Q: Which surface of the target, a DUF4279 domain-containing protein from Bacteroidota, does the nanobody cover? Here are the two chains, each numbered sequentially.
Target: MKYQNLYIDFEPSWETYNKVTEIIGRIPQKHEKSEFDETNEPSTWWLQLLEDEENDIYVDFINVFMDLLEPKFDKLKNIGIEKENILIWLVYEYEQQCALGFNPKELERLGKNGIALNIDCHERRK
Starting nanobody: DVQLQESGGGLVQAGGSLRLSCAASGSIIRFLEVGWWRQAPGKEREFVARITIARRTTLADSVKGRFTISIDSAENTLALQMNRLKPEDTAVYYCFAYDKGNYWGQGTQVTVSS

Backbone model:
Amino acid sequence: MKYQNLYIDFEPSWETYNKVTEIIGRIPQKHEKSEFDETNEPSTWWLQLLEDEENDIYVDFINVFMDLLEPKFDKLKNIGIEKENILIWLVYEYEQQCALGFNPKELERLGKNGIALNIDCHERRK
Amino acid sequence: DVQLQESGGGLVQAGGSLRLSCAASGSIIRFLEVGWWRQAPGKEREFVARITIARRTTLADSVKGRFTISIDSAENTLALQMNRLKPEDTAVYYCFAYDKGNYWGQGTQVTVSS
Repeated sequence: MKYQNLYIDFEPSWETYNKVTEIIGRIPQKHEKSEFDETNEPSTWWLQLLEDEENDIYVDFINVFMDLLEPKFDKLKNIGIEKENILIWLVYEYEQQCALGFNPKELERLGKNGIALNIDCHERRK
Repeated sequence: DVQLQESGGGLVQAGGSLRLSCAASGSIIRFLEVGWWRQAPGKEREFVARITIARRTTLADSVKGRFTISIDSAENTLALQMNRLKPEDTAVYYCFAYDKGNYWGQGTQVTVSS
């Protein structure tokens, strides 16, 4: 099973959270109140592209997320969101082995824009 | 679902240091927030430190400059380095993690003698 997530992190603020929604133009994953934080101001805005529990299909998530982000970096910066606050994650729950590959143009695109790729590759619980 | 286990508590003299660790049964690096709370006898639980998925840290004013929060992804642990400890830091320290659910550790006692 593979999950592809984009995270945007900021100082806790509903104002910033709502501005990110407007700038990105996508409805984020639902924010749930933390039982440990009475203020309930979100510090993370995030999207998940695909959850495929039955097939290990590759989605071109790097280009999908970069298409959303590249035209918006200046607007995000204007509200205090730097590229270090933007994270792309691949979560891969494998059954026997975790084999991953990325083409050079996707890696070049991430590197030129200063956006990190983060990978959590772990064995599925039996 | 997610299990958290603290370690590293104990007795220390004022001015000393301790390092707390929190081990997670799931991958600690995927939580939206992980951190530390503490509770002194007869007091409400208070926030100590937190680190977000983007590695943004926040510390309570009472511990800024003395405590450091970090994640060791290779060990799959959350750490709290506590320096220049004061008797006021005496408490049970709890690891917490947040994503869609809220998860608490069992707590570890820190006692700072004068």

A: It covers a patch with two halves. One is a strand face where Y7, L87, W89 and V91 offer greasy, largely aromatic surface, edged by the acids D9, E11 and D120. The other is a loop from E32 to E38, with F36 exposed among polar and acidic neighbours. In the starting model, the binder's CDR1 and CDR2 lie over the strands, while CDR3 and framework tryptophans W37 and W104 meet the loop. All of this, poses and binding outcomes alike, is computed; nothing has been measured.

Q: Start with CDR3. F96 packs on the target's F36. Give a verdict on F96V: tighter, looser, or same binding?

A: Tighter, by a large predicted margin, so F96V joins the template. V96 still packs on F36 and adds E35. Nearby, Y98 now packs on E32, K100 hydrogen-bonds to Q48, and N102 gains a hydrogen bond to the backbone of K33. The smaller side chain may let the rest of the loop sit closer while staying nonpolar against F36.

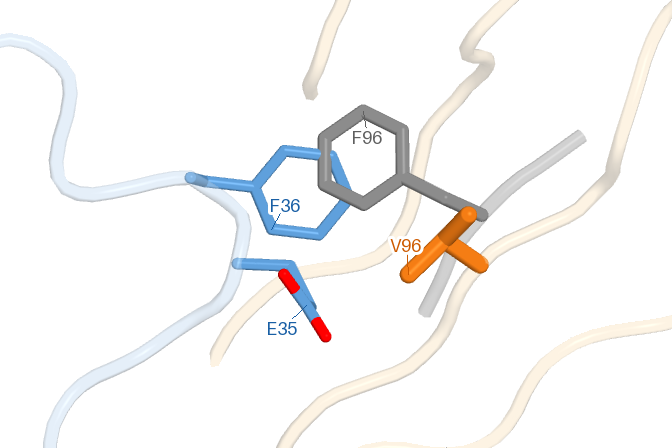
F96V beside target residues E35 and F36, with the old side chain in gray, the new one in orange and the target in blue. These views use one predicted model apiece and draw its polar contacts as dashes; the description keeps to bonds found in a majority of the models.

Q: Next, a double mutant: L32M in CDR1, over the target's Y7, and Y98H in CDR3, at E32 and S34. Is it expected to increase the affinity of the binder for the target?

A: Yes, a plain increase is expected, and both mutations enter the template. M32 keeps Y7 and reaches T44 and W46, perhaps because methionine is long and flexible. H98 keeps tyrosine's contacts: packing on E32 and S34, and a hydrogen bond to the backbone of E32. R30 now packs on V91 and pairs with D120, while K100 loses Q48. The two mutations' shares can't be separated here.

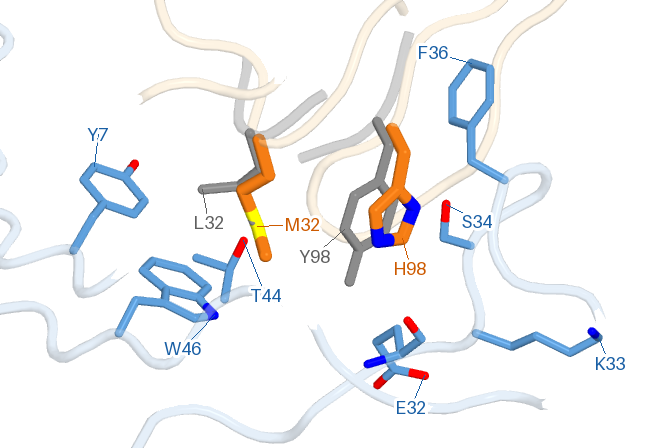
L32M and Y98H, with target residues including Y7, T44, W46, E32 and S34.

Q: Before I put R30P plus H98F on the order sheet, tell me: does the pair hurt binding to the target? R30 is the CDR1 arginine facing D120.

A: No, it's predicted to be essentially neutral, and the template stays as it was. P30 packs on V91 and D120 but gives up the salt bridge. F98 packs on E32, K33 and S34 but drops the hydrogen bond to E32's backbone. T52 also loses D9, while S27 gains H122 and K100 gains Q48. The new packing may roughly offset the lost polar contacts.

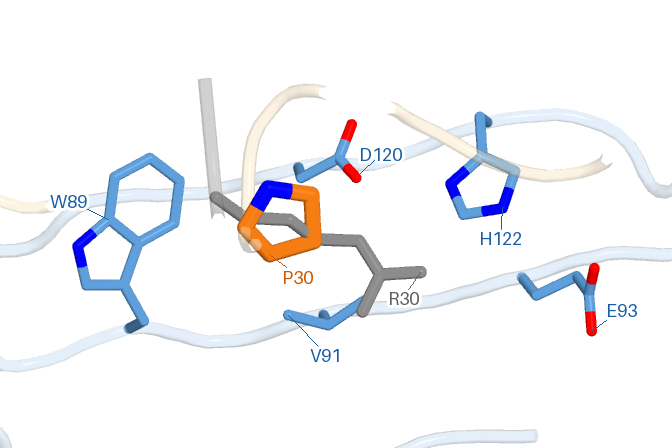
R30P near target residues W89, V91 and D120.

Q: R50, in CDR2, packs on F36. Give a verdict on R50A with H98Y: tighter, looser, or same binding?

A: Looser, with a large predicted drop; the template is unchanged. A50 still touches F36, but W37 loses that residue and E33 loses its hydrogen bond to S34. Y98 keeps the bond to E32's backbone and packs on S34 and F36. Alanine probably covers too little of F36, though the pair doesn't isolate that.

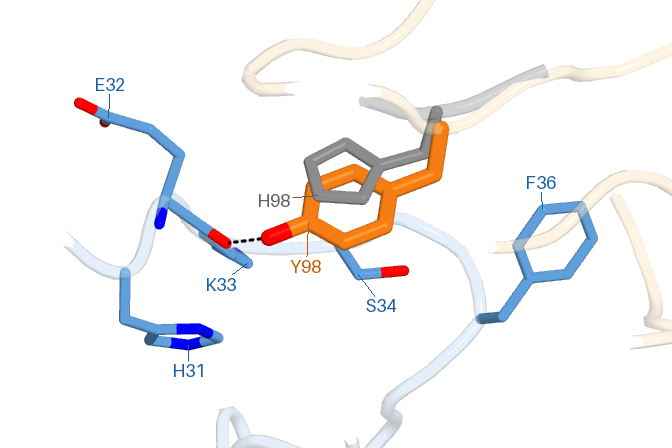
H98Y with target residues E32, K33, S34 and F36.

Q: Now S27N alone, at the CDR1 residue that hydrogen-bonds to D120. Is it expected to increase the affinity of the binder for the target?

A: No; no change is expected, and the template keeps S27. N27 packs on D120 instead of hydrogen-bonding to it, and R30 picks up packing on W89. One small polar side chain seems to serve about as well as another here.

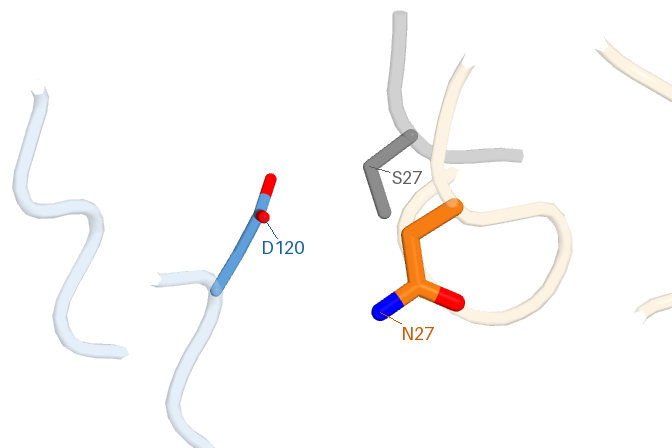
S27N next to target residue D120.

Q: G35 sits in CDR1 and only grazes F36; K100, in CDR3, packs on W46. Before I put G35Y plus K100M on the order sheet, tell me: does it hurt binding to the target?

A: Yes, predicted binding suffers badly, and the template holds. The model can't place this mutant reliably, so there are no new contacts to interpret. Tyrosine is far bulkier than glycine and may not fit at 35, but K100M could also contribute.

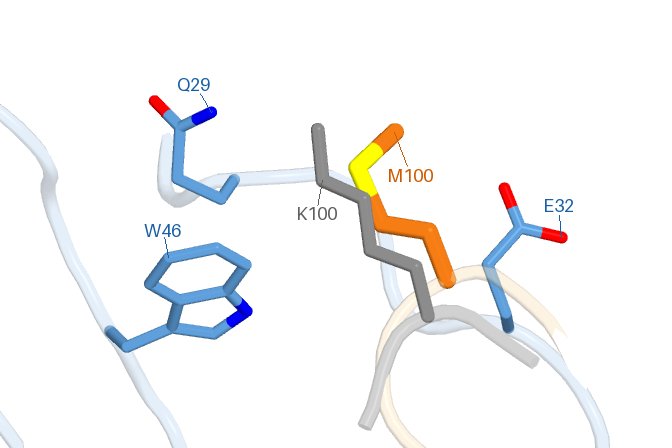
K100M with target residues Q29, E32 and W46.

Q: Give a verdict on G35A with T52Y, where T52 is the CDR2 residue hydrogen-bonded to D9: tighter, looser, or same binding?

A: Looser, again by a large predicted margin, so neither mutation is kept. The whole pose shifts. Y52 packs on S43 rather than bonding to D9, and A35 makes no lasting contact. R50 and F47 stop packing on F36, though R50 now hydrogen-bonds to its backbone. The added bulk may force the shift; which mutation does so is unresolved.

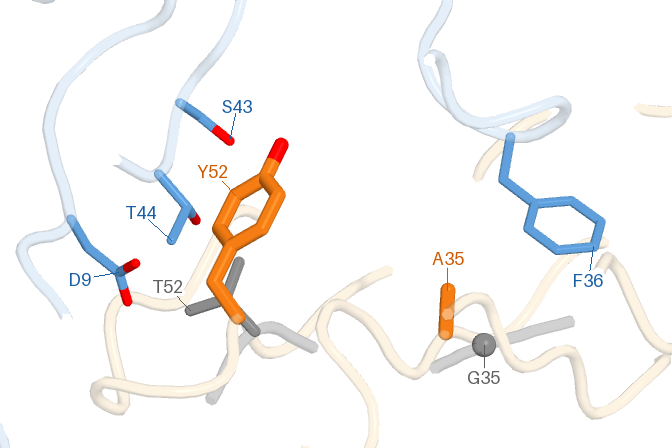
G35A and T52Y, with target residues D9, F36, S43 and T44.

Q: A54 is a small CDR2 residue packed on D9. Is R30T plus A54Y expected to increase the affinity of the binder for the target?

A: No; a decrease is expected, and the template stays. Y54 gains a lot: hydrogen bonds to the backbone of Y7, D9 and N85, and packing on D9, N85 and L87. T30 packs on W89, V91 and D120 but can't form a salt bridge. R56 also loses its salt bridge with E11, and T52 its bond to D9. Lost charge pairing against this acidic edge may outweigh the new contacts.

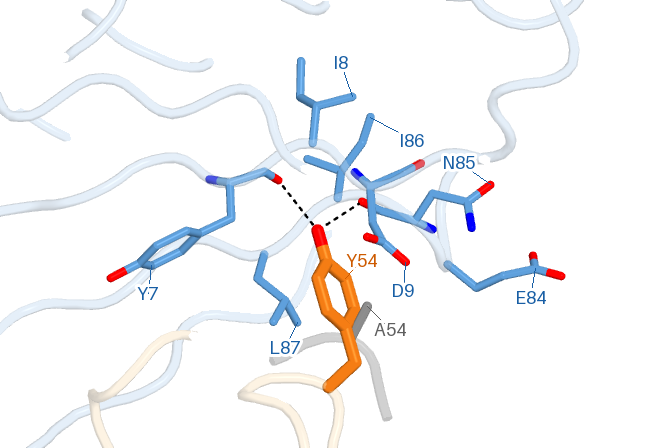
A54Y surrounded by target residues including Y7, D9, N85 and L87.

Q: I29 packs on W89 from CDR1, and R56 bridges D9 and E11 from CDR2. Before I put I29W plus R56K on the order sheet, tell me: does it hurt binding to the target?

A: No, the prediction is essentially neutral, and the template is retained. W29 keeps W89 and adds D120. K56 keeps the salt bridge with D9 but loses E11 and the backbone of F10. R30 lets go of V91 and D120, while S27 gains E93 and H122. Gains and losses may cancel.

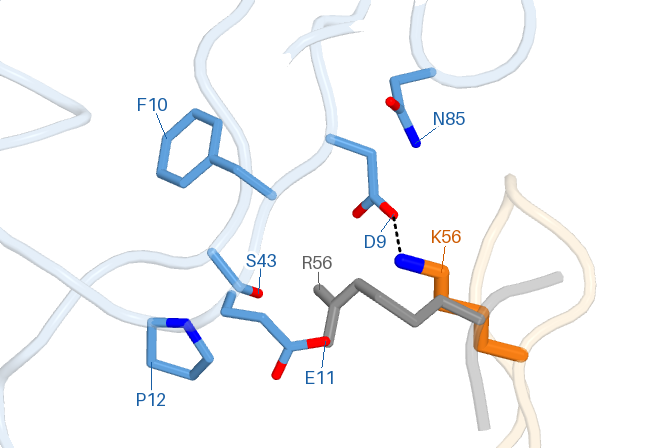
R56K with target residues D9, F10 and E11.

Q: Give a verdict on R56K with V96N: tighter, looser, or same binding?

A: Looser, by a large predicted margin; the template keeps R56 and V96. K56 now pairs with E11 only. N96 touches the same E35 and F36 as valine did, but W104 loses its hydrogen bond to E35. A polar side chain is probably a poorer partner for F36, though R56K may share the blame.

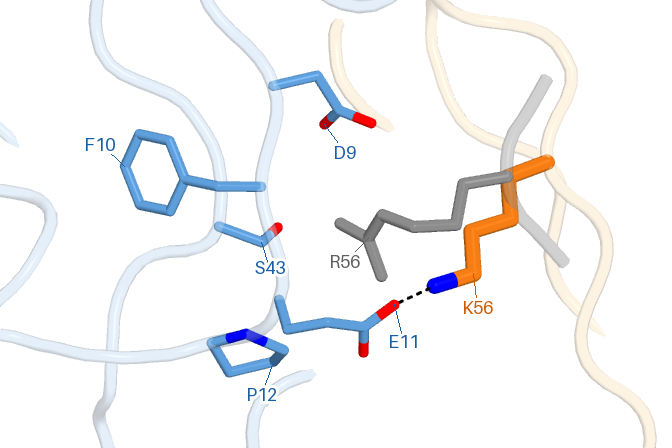
R56K with target residues D9, E11 and S43.

Q: In CDR1, E33 hydrogen-bonds to S34 and packs on F36; in CDR3, N102 holds the backbone of K33 and E35. Is E33I plus N102Y expected to increase the affinity of the binder for the target?

A: No; a large decrease is expected, and neither mutation is carried forward. I33 keeps F36 but loses S34. Y102 hydrogen-bonds to the backbone of E32, K33 and S34 and packs on all three, yet H98 loses its bond to E32's backbone and its packing on S34, and V96 loses E35. The large tyrosine may be crowding its neighbours out.

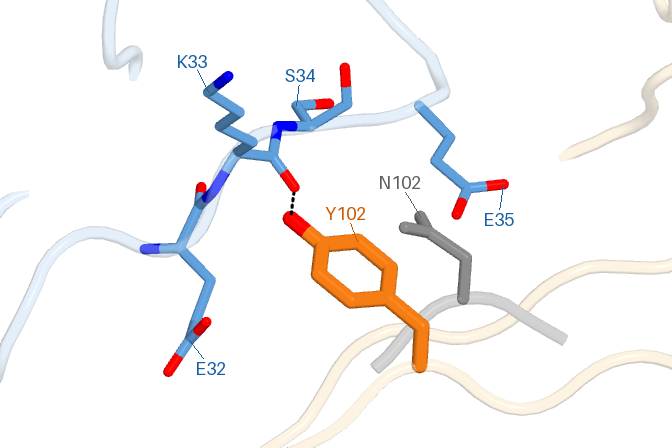
N102Y along target residues E32, K33, S34 and E35.

Q: V34, in CDR1, scarcely meets F36. Before I put V34P plus N102G on the order sheet, tell me: does it hurt binding to the target?

A: Yes, predicted binding suffers heavily, and the template stands. G102 has no side chain to hold the loop and only grazes E35. P34 makes no steady contact. H98 also loses E32, and R30 loses V91. Asparagine's missing polar group is a likely factor, but V34P isn't ruled out.

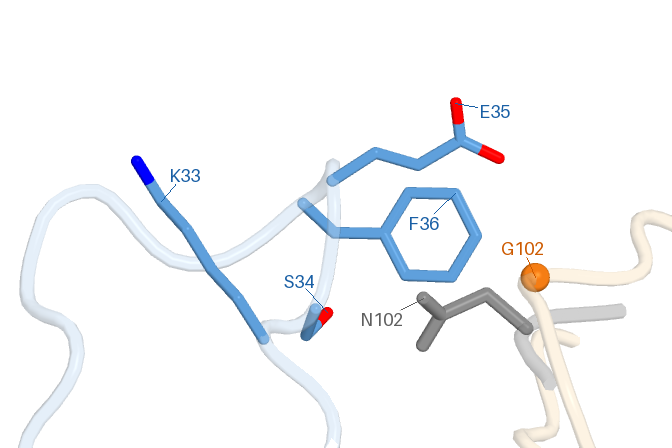
N102G near target residues K33, S34, E35 and F36.

Q: F31, in CDR1, has no steady contact with the target. Give a verdict on F31L with R56Y: tighter, looser, or same binding?

A: Tighter, a plain predicted gain, and both mutations join the template. Y56 trades the salt bridges with D9 and E11 for packing on D9, F10, E11 and N85, plus a hydrogen bond to E11. R50 now bonds to S43, and A54's backbone to D9. S27 loses D120, and H98 loses E32's backbone. Tyrosine offers both an aromatic face and a polar group, which may suit this mixed corner. L31 touches nothing, but its share is untested.

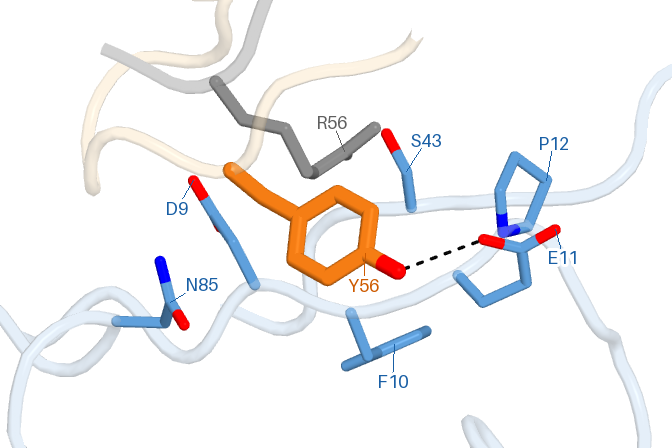
R56Y with target residues D9, F10, E11 and N85.

Q: I53, in CDR2, packs on Y7 and W89. Is R30L plus I53V expected to increase the affinity of the binder for the target?

A: No; a large decrease is expected, so the template keeps R30 and I53. L30 packs on W89, V91 and D120 without the salt bridge. V53 holds Y7 but loses W89, plausibly because valine is smaller. H98 regains E32's backbone, which isn't enough to compensate. The two mutations aren't separated.

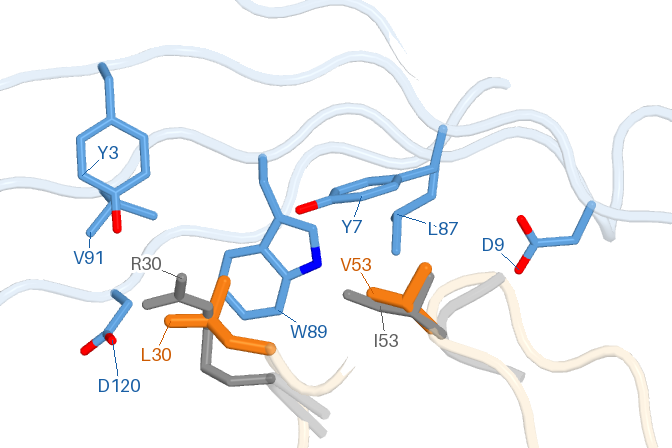
R30L and I53V, with target residues including Y7, W89, V91 and D120.

Q: Before I put I53K on the order sheet by itself, tell me: does it hurt binding to the target?

A: Yes, predicted binding suffers severely, and the template is unchanged. K53 packs on Y7, L87 and W89, more residues than isoleucine touches, but the backbones of A54 and R55 lose their hydrogen bonds to N85. Burying a charge against greasy rings is probably costly.

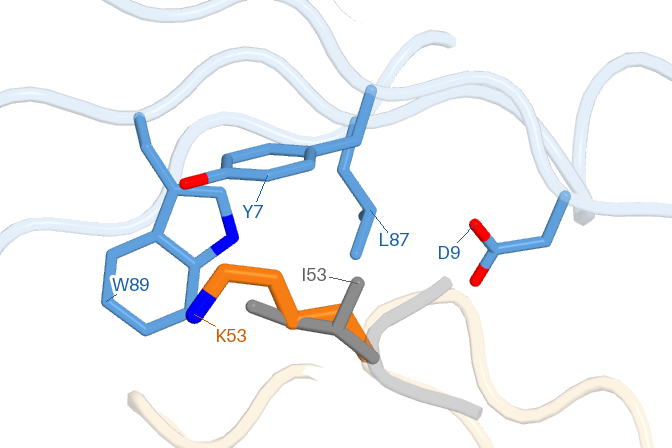
I53K against target residues Y7, D9, L87 and W89.

Q: Give a verdict on H98Y alone: tighter, looser, or same binding?

A: Looser, a plain predicted loss, so H98 stays in the template. Y98 hydrogen-bonds to E32 and packs on S34, but no longer packs on E32. That is a modest change, and the contacts don't really explain the result.

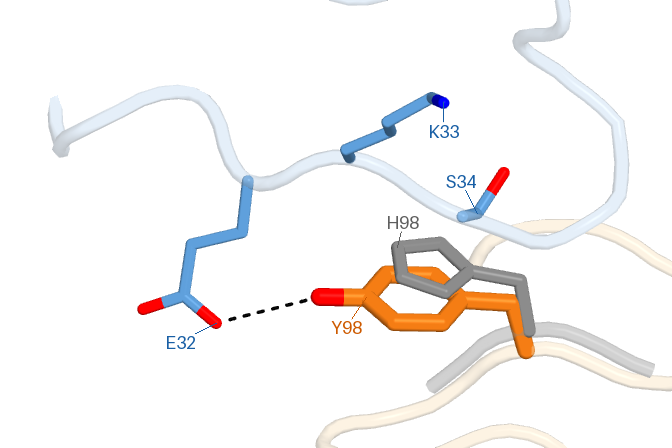
H98Y beside target residues E32, K33 and S34.

Q: Is R50N plus Y56F expected to increase the affinity of the binder for the target?

A: No; a large decrease is expected, and the template remains. No reliable pose emerges, so the contacts can't be compared. In the template, R50 packs on F36 and bonds to S43, and Y56 bonds to E11. Phenylalanine can't make that last bond, and asparagine is much shorter than arginine; either could matter.

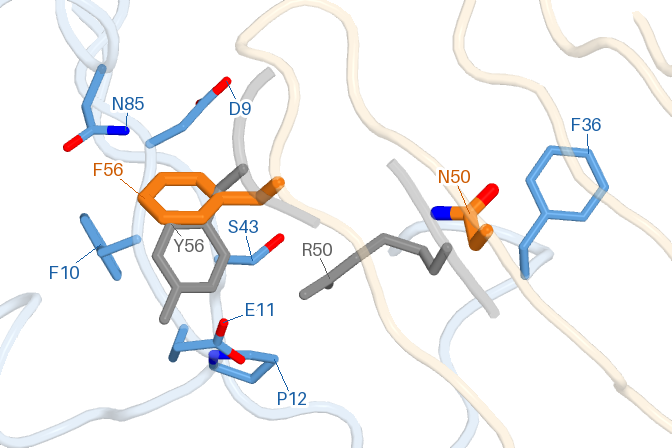
R50N and Y56F, with target residues including F36, S43, D9 and E11.

Q: Before I put I53T on the order sheet, tell me: does it hurt binding to the target?

A: Yes, predicted binding drops sharply, and the template keeps I53. The model again finds no dependable placement. Threonine is smaller and more polar than isoleucine, which probably suits Y7 and W89 less well.

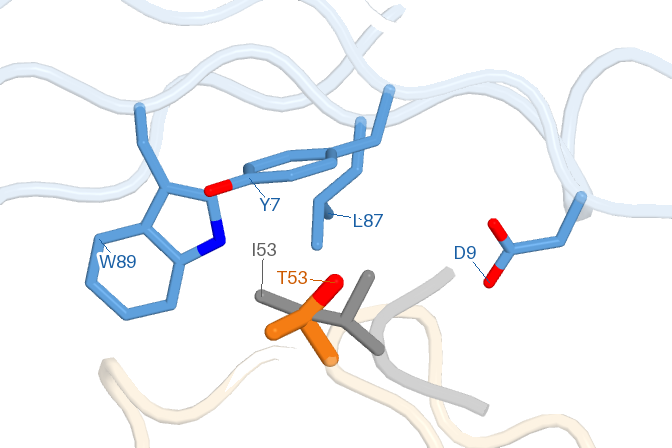
I53T near target residues Y7, D9, L87 and W89.

Q: Give a verdict on R30L with N102A: tighter, looser, or same binding?

A: Looser, a plain predicted loss, and the template stands. L30 still packs on W89 and D120 but loses the salt bridge. A102 touches E35 but gives up S34 and the bond to E35's backbone, and W104 loses its bond to E35. Missing polar contacts on both sides may explain it.

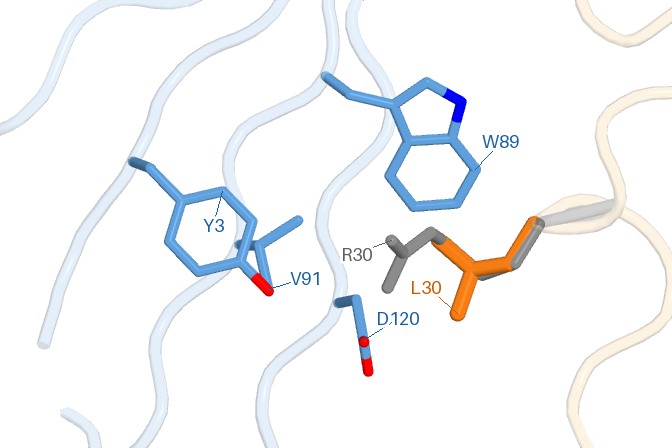
R30L with target residues Y3, W89, V91 and D120.

Q: So which design comes out on top?

A: The template after F31L with R56Y, which also carries F96V, L32M and Y98H. It is predicted to bind far better than the start.
Best design: DVQLQESGGGLVQAGGSLRLSCAASGSIIRLMEVGWWRQAPGKEREFVARITIARYTTLADSVKGRFTISIDSAENTLALQMNRLKPEDTAVYYCVAHDKGNYWGQGTQVTVSS

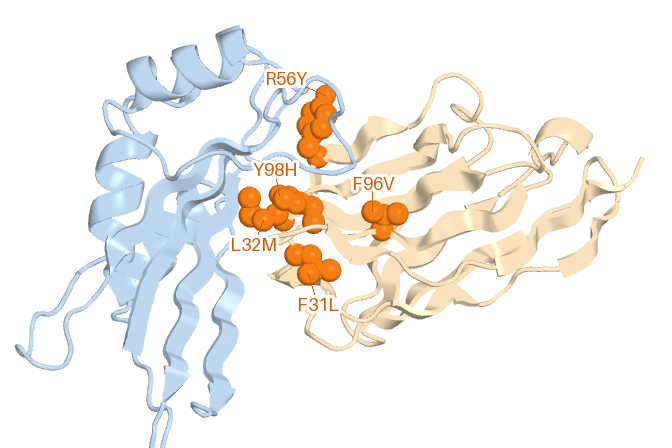
The whole complex, target in pale blue and binder in pale orange, with side chains that differ from the start as orange spheres.

Q: What does this target want from a binder?

A: The predictions favor matching each half of the patch. Over Y7 and W89, position 53 wants isoleucine: lysine and threonine each fail badly alone, and valine fails in a pair. Against F36, position 96 favors small, nonpolar valine over phenylalanine; asparagine falls in a pair. Histidine beats tyrosine at 98 when tested alone, for reasons the contacts leave open.

Other lessons are less certain because mutations came together. Arginine at 30 suits D120: threonine and leucine appear only in weaker mutants, though proline appears in a neutral one. Arginine at 50 looks useful beside F36 and S43, and asparagine at 102 beside the E32 to E35 loop, where tyrosine, glycine and alanine all appear in losing pairs. Tyrosine at 56 looks good beside D9, F10 and E11, and methionine at 32 over Y7, but neither was tested alone. Position 27 tolerates serine or asparagine.

What to avoid is a charge at 53, probably any added bulk at glycine 35, and trading polar anchors for sheer contact: several mutants touch more of the target and are still predicted to bind worse.